# A nanobody against a TACK-group transcription elongation factor

The target is a transcription elongation factor from the TACK group of archaea, or possibly one domain of it. The binding site spans several strands and neighbouring loops, mixing hydrophobic side chains with polar groups. The binder is a 120-residue nanobody.

Target: MGRRKRRVIKVFKRKLPKILACPRCGNISLIVERVSDDLVNIKCGTCHLLYSYPASKEKEYIDTYNEFIDKINSGEIKI

Starting design: QVQLVESGGGLVQPGGSLRLSCAASGFSISDHGNSWVRQAPGEGFEWVSSILINGTTYDGDSAKGRFTTSRDDAKNTLYLQMSNLQPEDTGVYYCATNIYYYDGSWEQSWGQGTQVTVSS

Computed backbone of the complex, before any changes:
Amino acid sequence: MGRRKRRVIKVFKRKLPKILACPRCGNISLIVERVSDDLVNIKCGTCHLLYSYPASKEKEYIDTYNEFIDKINSGEIKI
Amino acid sequence: QVQLVESGGGLVQPGGSLRLSCAASGFSISDHGNSWVRQAPGEGFEWVSSILINGTTYDGDSAKGRFTTSRDDAKNTLYLQMSNLQPEDTGVYYCATNIYYYDGSWEQSWGQGTQVTVSS
């Protein structure tokens, strides 16, 4: 049984947002971007979902996104 | 190593056209989803368009009817053909690719951006 290949190390990342699948429409058009030390915007360019979500500066965008999804699935956030 | 390099930006008059290119190396661009995103001065990021592995495109409101996203697999290059450009289209244009791995993980790679300025 072979080992799993290690993730390829890259490359040039500035303070760019993440582009993710929208939980409402399913399209990969959702931007998660930081607007302040305590806040990110979560916005979909297709269905126009817009949510300002509290997130500390230390939190990775993917973790913020997963938390947002969990709250939608639990019913805490309605979209 | 994965790399994306945008080019083709510049200064253009209102109503003009530009074609942006995003040359990929270190991976095959046809194996992944690709997006164009832009940022105007002092603004947040705006998703412009995406092209899926199967070639299907999704366009944002600002791109519909004016911009066309395409891919040349032989050249490993993503394109954005922009027409009828207006001052509101001014900004830095980035290409981004979601790179998926066998273990189900993924990461997103971005180019450095290319400046588009629409001004009389």

All complexes here are modelled, so both structures and binding outcomes are predictions rather than measurements. Numbering is sequential along each chain and follows no antibody scheme.

At the start, the binder's framework residues Val37, Phe45, Trp47 and Trp110 cover a largely hydrophobic target surface that includes Leu16, Pro17, Ile19 and Ile31. Each candidate is made from the best design so far, called the working design, and compared with it.

## The CDR loops along the target's strands

Problem 1. The binder's Tyr58 in CDR2 packs against target Asn27, while Ser28 in CDR1 has no steady contact. What do Ser28→Thr and Tyr58→His do together?

Solution. The modelled interface improves, and both substitutions are kept. The pose shifts, His58 only grazes target Asn27, and Thr28 stays out of contact. The contacts do not explain the gain, and neither substitution can be credited alone.

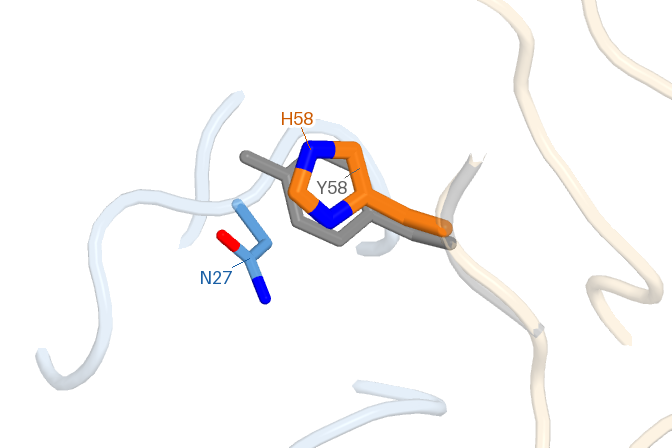
Tyr58→His beside target Asn27, with the old side chain gray, the new one orange and target residues blue. Only one of the repeated predictions is pictured each time, with dashes for its possible hydrogen bonds; the text goes by what most predictions agree on, which may be fewer bonds.

Problem 2. The binder's Gln108 in CDR3 packs against target Ile19 and hydrogen-bonds to its backbone. Asn54 in CDR2 has no steady contact. What follows from Asn54→Arg with Gln108→Ile?

Solution. The modelled interface deteriorates sharply, leaving no reliable pose. Isoleucine's side chain cannot hydrogen-bond, a plausible cost, though Arg54 may contribute.

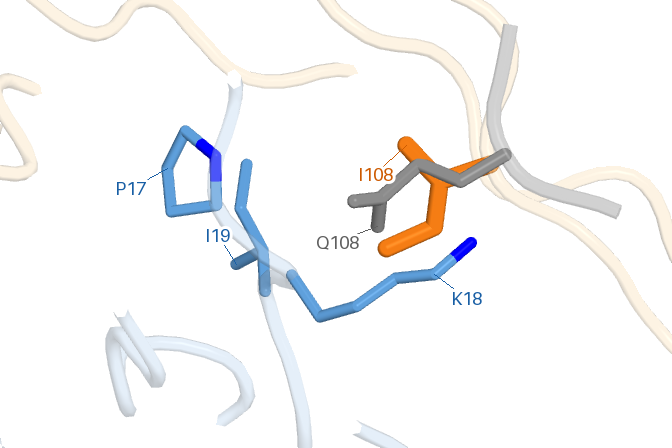
Gln108→Ile near target Pro17, Lys18 and Ile19, overlaid on the earlier pose.

Problem 3. The binder's Ser35 in CDR1 brushes target Ile19, and Ser50 in CDR2 hydrogen-bonds to the backbone of target Ile28. How does Ser35→Arg with Ser50→Tyr fare?

Solution. There is a large deterioration in the modelled interface, and the binder cannot be placed with confidence. Both replacements are much bulkier than serine, so either could crowd the target.

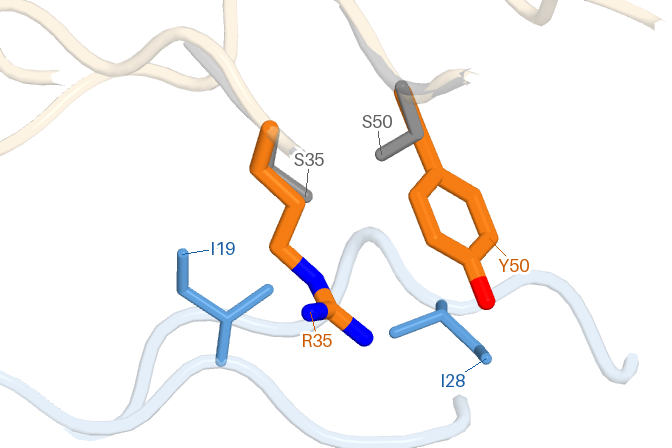
Ser35→Arg and Ser50→Tyr near target Ile19 and Ile28, overlaid on the earlier pose.

Problem 4. What does Ser50→Asn alone do, where the binder's serine bonds to the target's Ile28 backbone?

Solution. It improves the modelled interface and joins the working design. Asn50 bonds to the same backbone. Its compact amide may reach it with better geometry, although the contacts themselves show no difference.

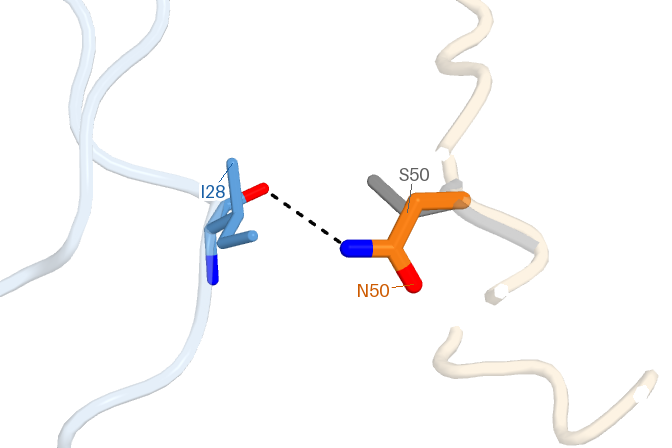
Ser50→Asn beside target Ile28, with the old binder overlaid on the new pose.

Problem 5. In the current working design, the binder's His58 rests against target Asn27. What is the effect of His58→Lys?

Solution. The modelled interface deteriorates, so histidine stays. Lys58 makes only glancing contact with target Asn27. A flexible, charged chain probably offers a less settled packing surface than the ring.

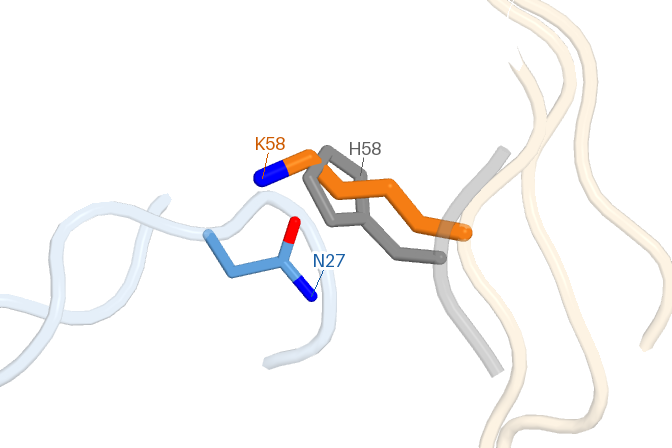
His58→Lys beside target Asn27.

Problem 6. The binder's His58 meets target Asn27, while Gln108 packs against target Lys18 and Ile19 and bonds to the latter's backbone. What happens with His58→Lys plus Gln108→Asp?

Solution. The modelled interface deteriorates severely, with no dependable pose. Lys58 alone costs less, which implicates Asp108 in the extra loss. Aspartate is shorter than glutamine and lacks its hydrogen-bond donor, and any attraction to target Lys18 apparently fails to compensate.

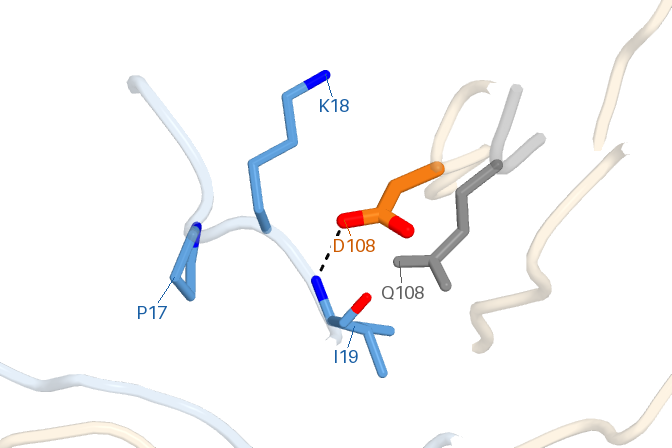
Gln108→Asp near target Pro17, Lys18 and Ile19.

## CDR1 and its surroundings

Problem 7. The binder's Gly33 in CDR1 has no steady contact with the target. What does Gly33→Met do?

Solution. The modelled interface improves, and Met33 is carried forward. It packs against target Ile28, whose backbone already bonds to the binder's Asn50. The flexible, nonpolar side chain likely covers hydrophobic surface that glycine cannot reach.

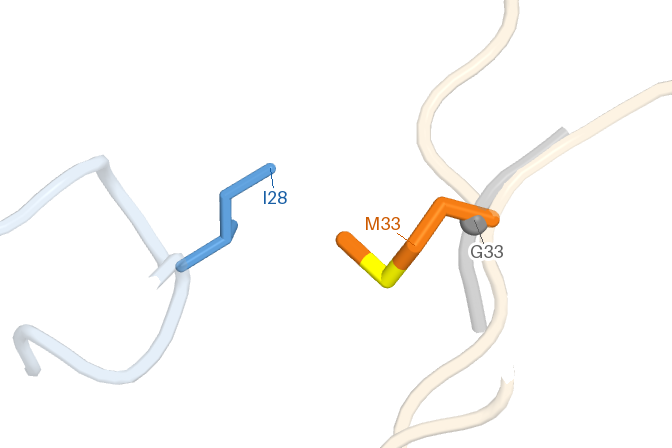
Gly33→Met beside target Ile28.

Problem 8. Next door, the binder's Asn34 also lacks a steady target contact. How does Asn34→Met fare?

Solution. A steep deterioration of the modelled interface follows, and the pose becomes uncertain. No lost contact accounts for this. Asn34 may support the shape of CDR1, in which case changing it could disturb binding indirectly.

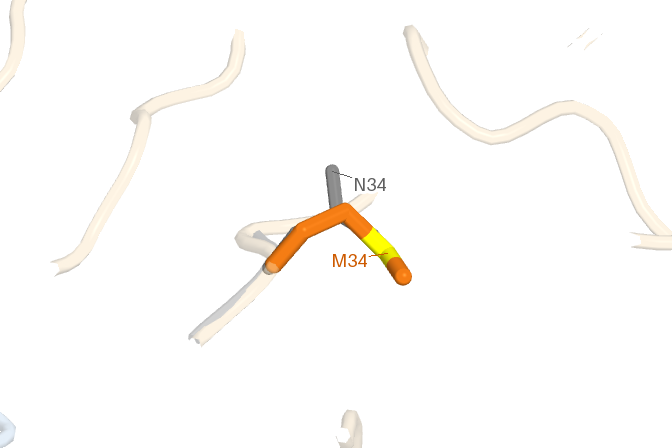
Asn34→Met overlaid on the earlier pose, with no target residue close enough to draw.

## CDR2 and CDR3 beside the target's backbone

Problem 9. The binder's Asn50 bonds to the backbone of target Ile28, and Gln108 both bonds to and packs against target Ile19. What comes of Asn50→Tyr with Gln108→Glu?

Solution. The modelled interface deteriorates greatly, and no convincing pose emerges. Glutamate keeps glutamine's shape but trades its donor group for a negative charge, while tyrosine may be too large for position 50. Either could break a bond to the target's backbone.

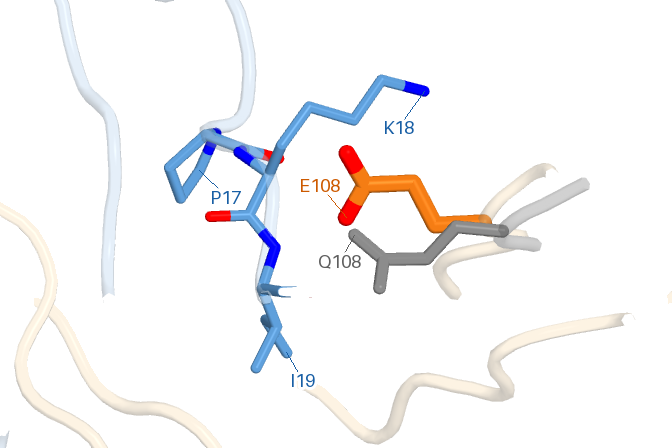
Gln108→Glu near target Pro17, Lys18 and Ile19, overlaid on the earlier pose.

Problem 10. In the binder's CDR3, Tyr100 has no steady target contact, whereas Gln108 holds target Ile19. What about Tyr100→Lys with Gln108→Gly?

Solution. Here the modelled interface deteriorates markedly, with the binder's placement unresolved. Glycine removes the side chain that supplies both packing and a hydrogen bond. That is a likely cause, but the effect of Lys100 cannot be separated from it.

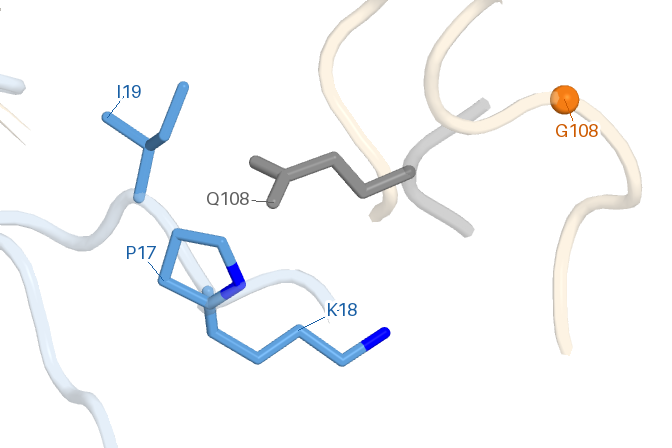
Gln108→Gly near target Pro17, Lys18 and Ile19, overlaid on the earlier pose.

Problem 11. The binder's Asn50 bonds to the target's Ile28 backbone, and Tyr100 makes no lasting contact. What is the result of Asn50→Lys with Tyr100→Leu?

Solution. The result is a far poorer modelled interface, without a trustworthy pose. Lysine can donate hydrogen bonds, but may be too long for a place that suits serine and asparagine. Leu100 could also alter the shape of CDR3.

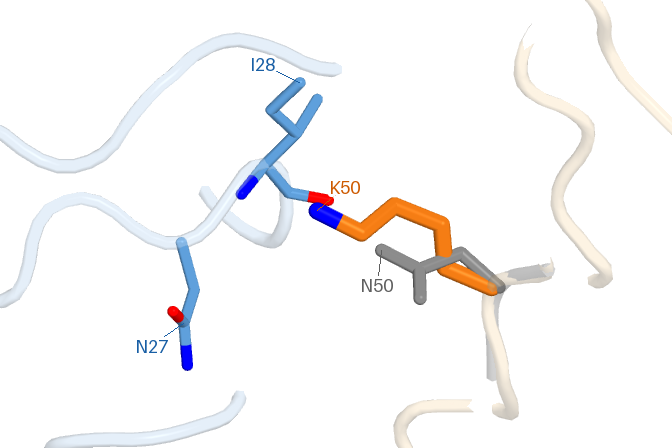
Asn50→Lys near target Asn27 and Ile28, overlaid on the earlier pose.

Problem 12. Neither Leu52 nor Asn54 in the binder's CDR2 steadily touches the target. What do Leu52→Tyr and Asn54→Gly do?

Solution. Together they improve the modelled interface, and both enter the working design. Neither new residue makes a steady contact, but the binder's His58 now packs against target Thr46 as well as Asn27. The pair may reshape CDR2, perhaps through glycine's freedom to form tight turns, though their separate effects are unknown.

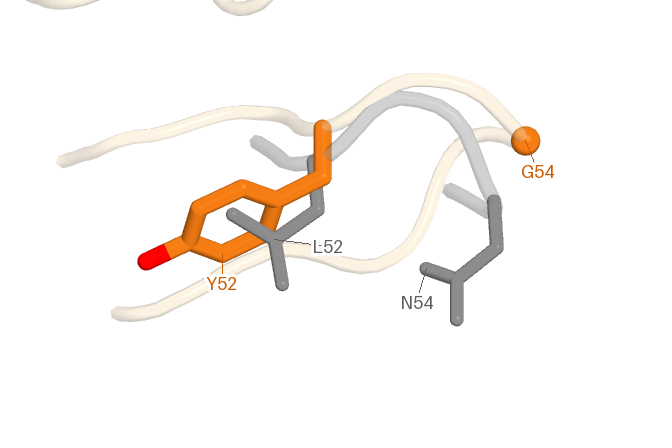
Leu52→Tyr and Asn54→Gly, with no target residue close enough to draw.

## The contacts at target Ile19, Asn27 and Thr46

Problem 13. The binder's Gln108 still packs against target Ile19 and bonds to its backbone. What does Gln108→Leu do alone?

Solution. The modelled interface deteriorates drastically, and no pose is well supported. This time the loss belongs to position 108. Leucine is similar in size and could pack against an isoleucine, so the missing amide and its hydrogen bond are the likely explanation.

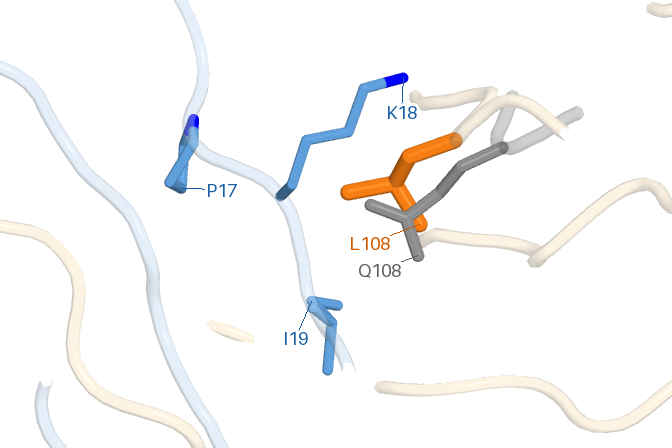
Gln108→Leu near target Pro17, Lys18 and Ile19, overlaid on the earlier pose.

Problem 14. The binder's Ser35 lightly touches target Ile19, and His58 lies against target Asn27 and Thr46. How does Ser35→Lys with His58→Phe fare?

Solution. The pair brings a major deterioration of the modelled interface and leaves the pose in doubt. Lysine may force bulk and charge against a hydrophobic patch, while phenylalanine offers a nonpolar ring to polar neighbours. Either or both could be responsible.

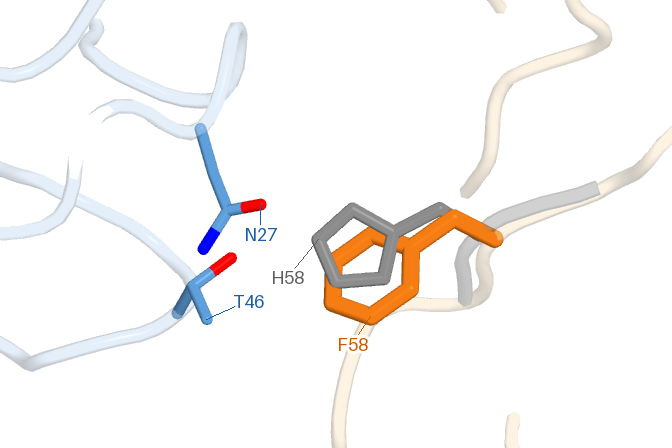
His58→Phe near target Asn27 and Thr46, overlaid on the earlier pose.

Problem 15. What happens with His58→Glu alone, at the binder's contact with target Asn27 and Thr46?

Solution. The modelled interface deteriorates heavily, with no credible placement. Together with the lysine result, this suggests that the position prefers a compact, largely neutral polar ring to a flexible chain of either charge.

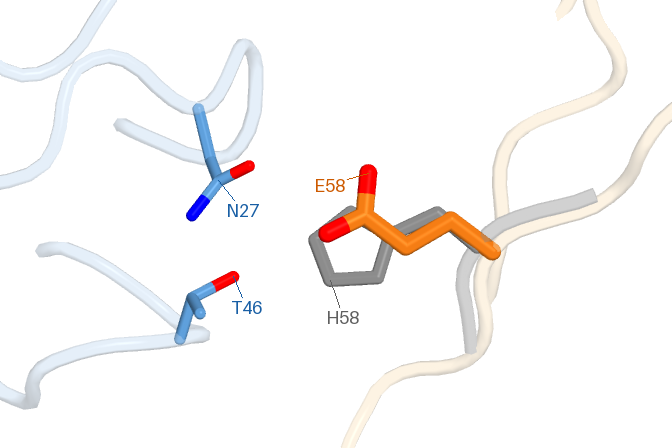
His58→Glu near target Asn27 and Thr46, overlaid on the earlier pose.

Problem 16. The binder's Ser35 grazes target Ile19, and Gln108 packs against that residue and bonds to its backbone. What follows from Ser35→Asn with Gln108→Arg?

Solution. Deterioration of the modelled interface is severe, and no reliable pose remains. Arginine has hydrogen-bond donors, but its length and positive charge may fit poorly near target Lys18. Asn35 may add crowding, so the cause is not isolated.

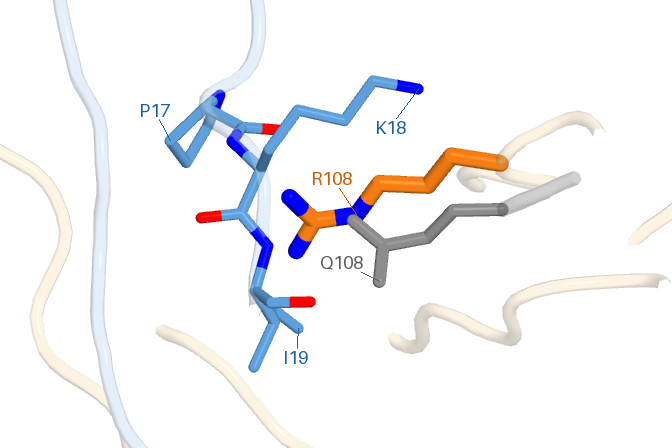
Gln108→Arg near target Pro17, Lys18 and Ile19, overlaid on the earlier pose.

## What the target wants from a binder

The best design is candidate 12, carrying Ser28→Thr, Gly33→Met, Ser50→Asn, Leu52→Tyr, Asn54→Gly and Tyr58→His. Its modelled interface is much better than the starting one and is predicted with confidence.

Final design: QVQLVESGGGLVQPGGSLRLSCAASGFTISDHMNSWVRQAPGEGFEWVSNIYIGGTTHDGDSAKGRFTTSRDDAKNTLYLQMSNLQPEDTGVYYCATNIYYYDGSWEQSWGQGTQVTVSS

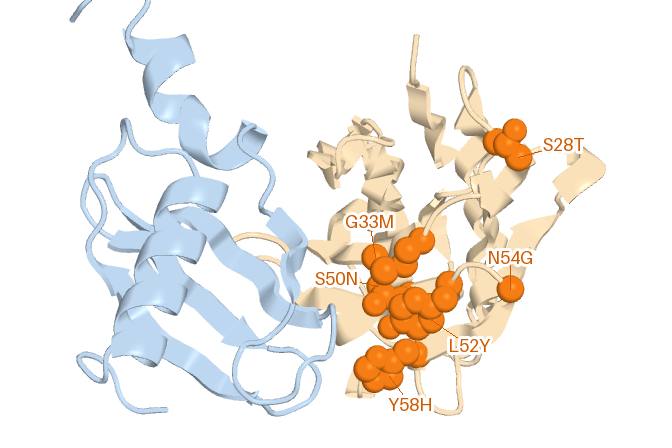
The final complex, with the target pale blue, the binder pale orange and side chains that differ from the start as orange spheres.

The predictions favor a broad hydrophobic and aromatic face. The binder's Val37, Phe45, Trp47, Tyr94, Trp106 and Trp110 together cover target Leu16, Pro17, Ile19, Leu20 and Ile31. Binder Phe45 also makes backbone hydrogen bonds with target Glu33 and Lys43, and binder Asp61 bonds to target His48. These positions are never varied, so their role is inferred from contacts alone.

Around that face, the predictions favor neutral amides that reach the target's backbone: binder Gln108 at target Ile19, and binder Asn50 at target Ile28. They also favor a nonpolar Met33 against target Ile28 and a polar His58 ring against target Asn27 and Thr46. The binder's Tyr52 and Gly54 appear to help indirectly, as a pair.

The clearest things to avoid in the binder are losing the Gln108 amide, placing lysine or glutamate at 58, and putting methionine at 34. Enlarging Ser35 or placing a long or bulky residue at 50 also looks unfavorable, although that evidence comes only from paired substitutions.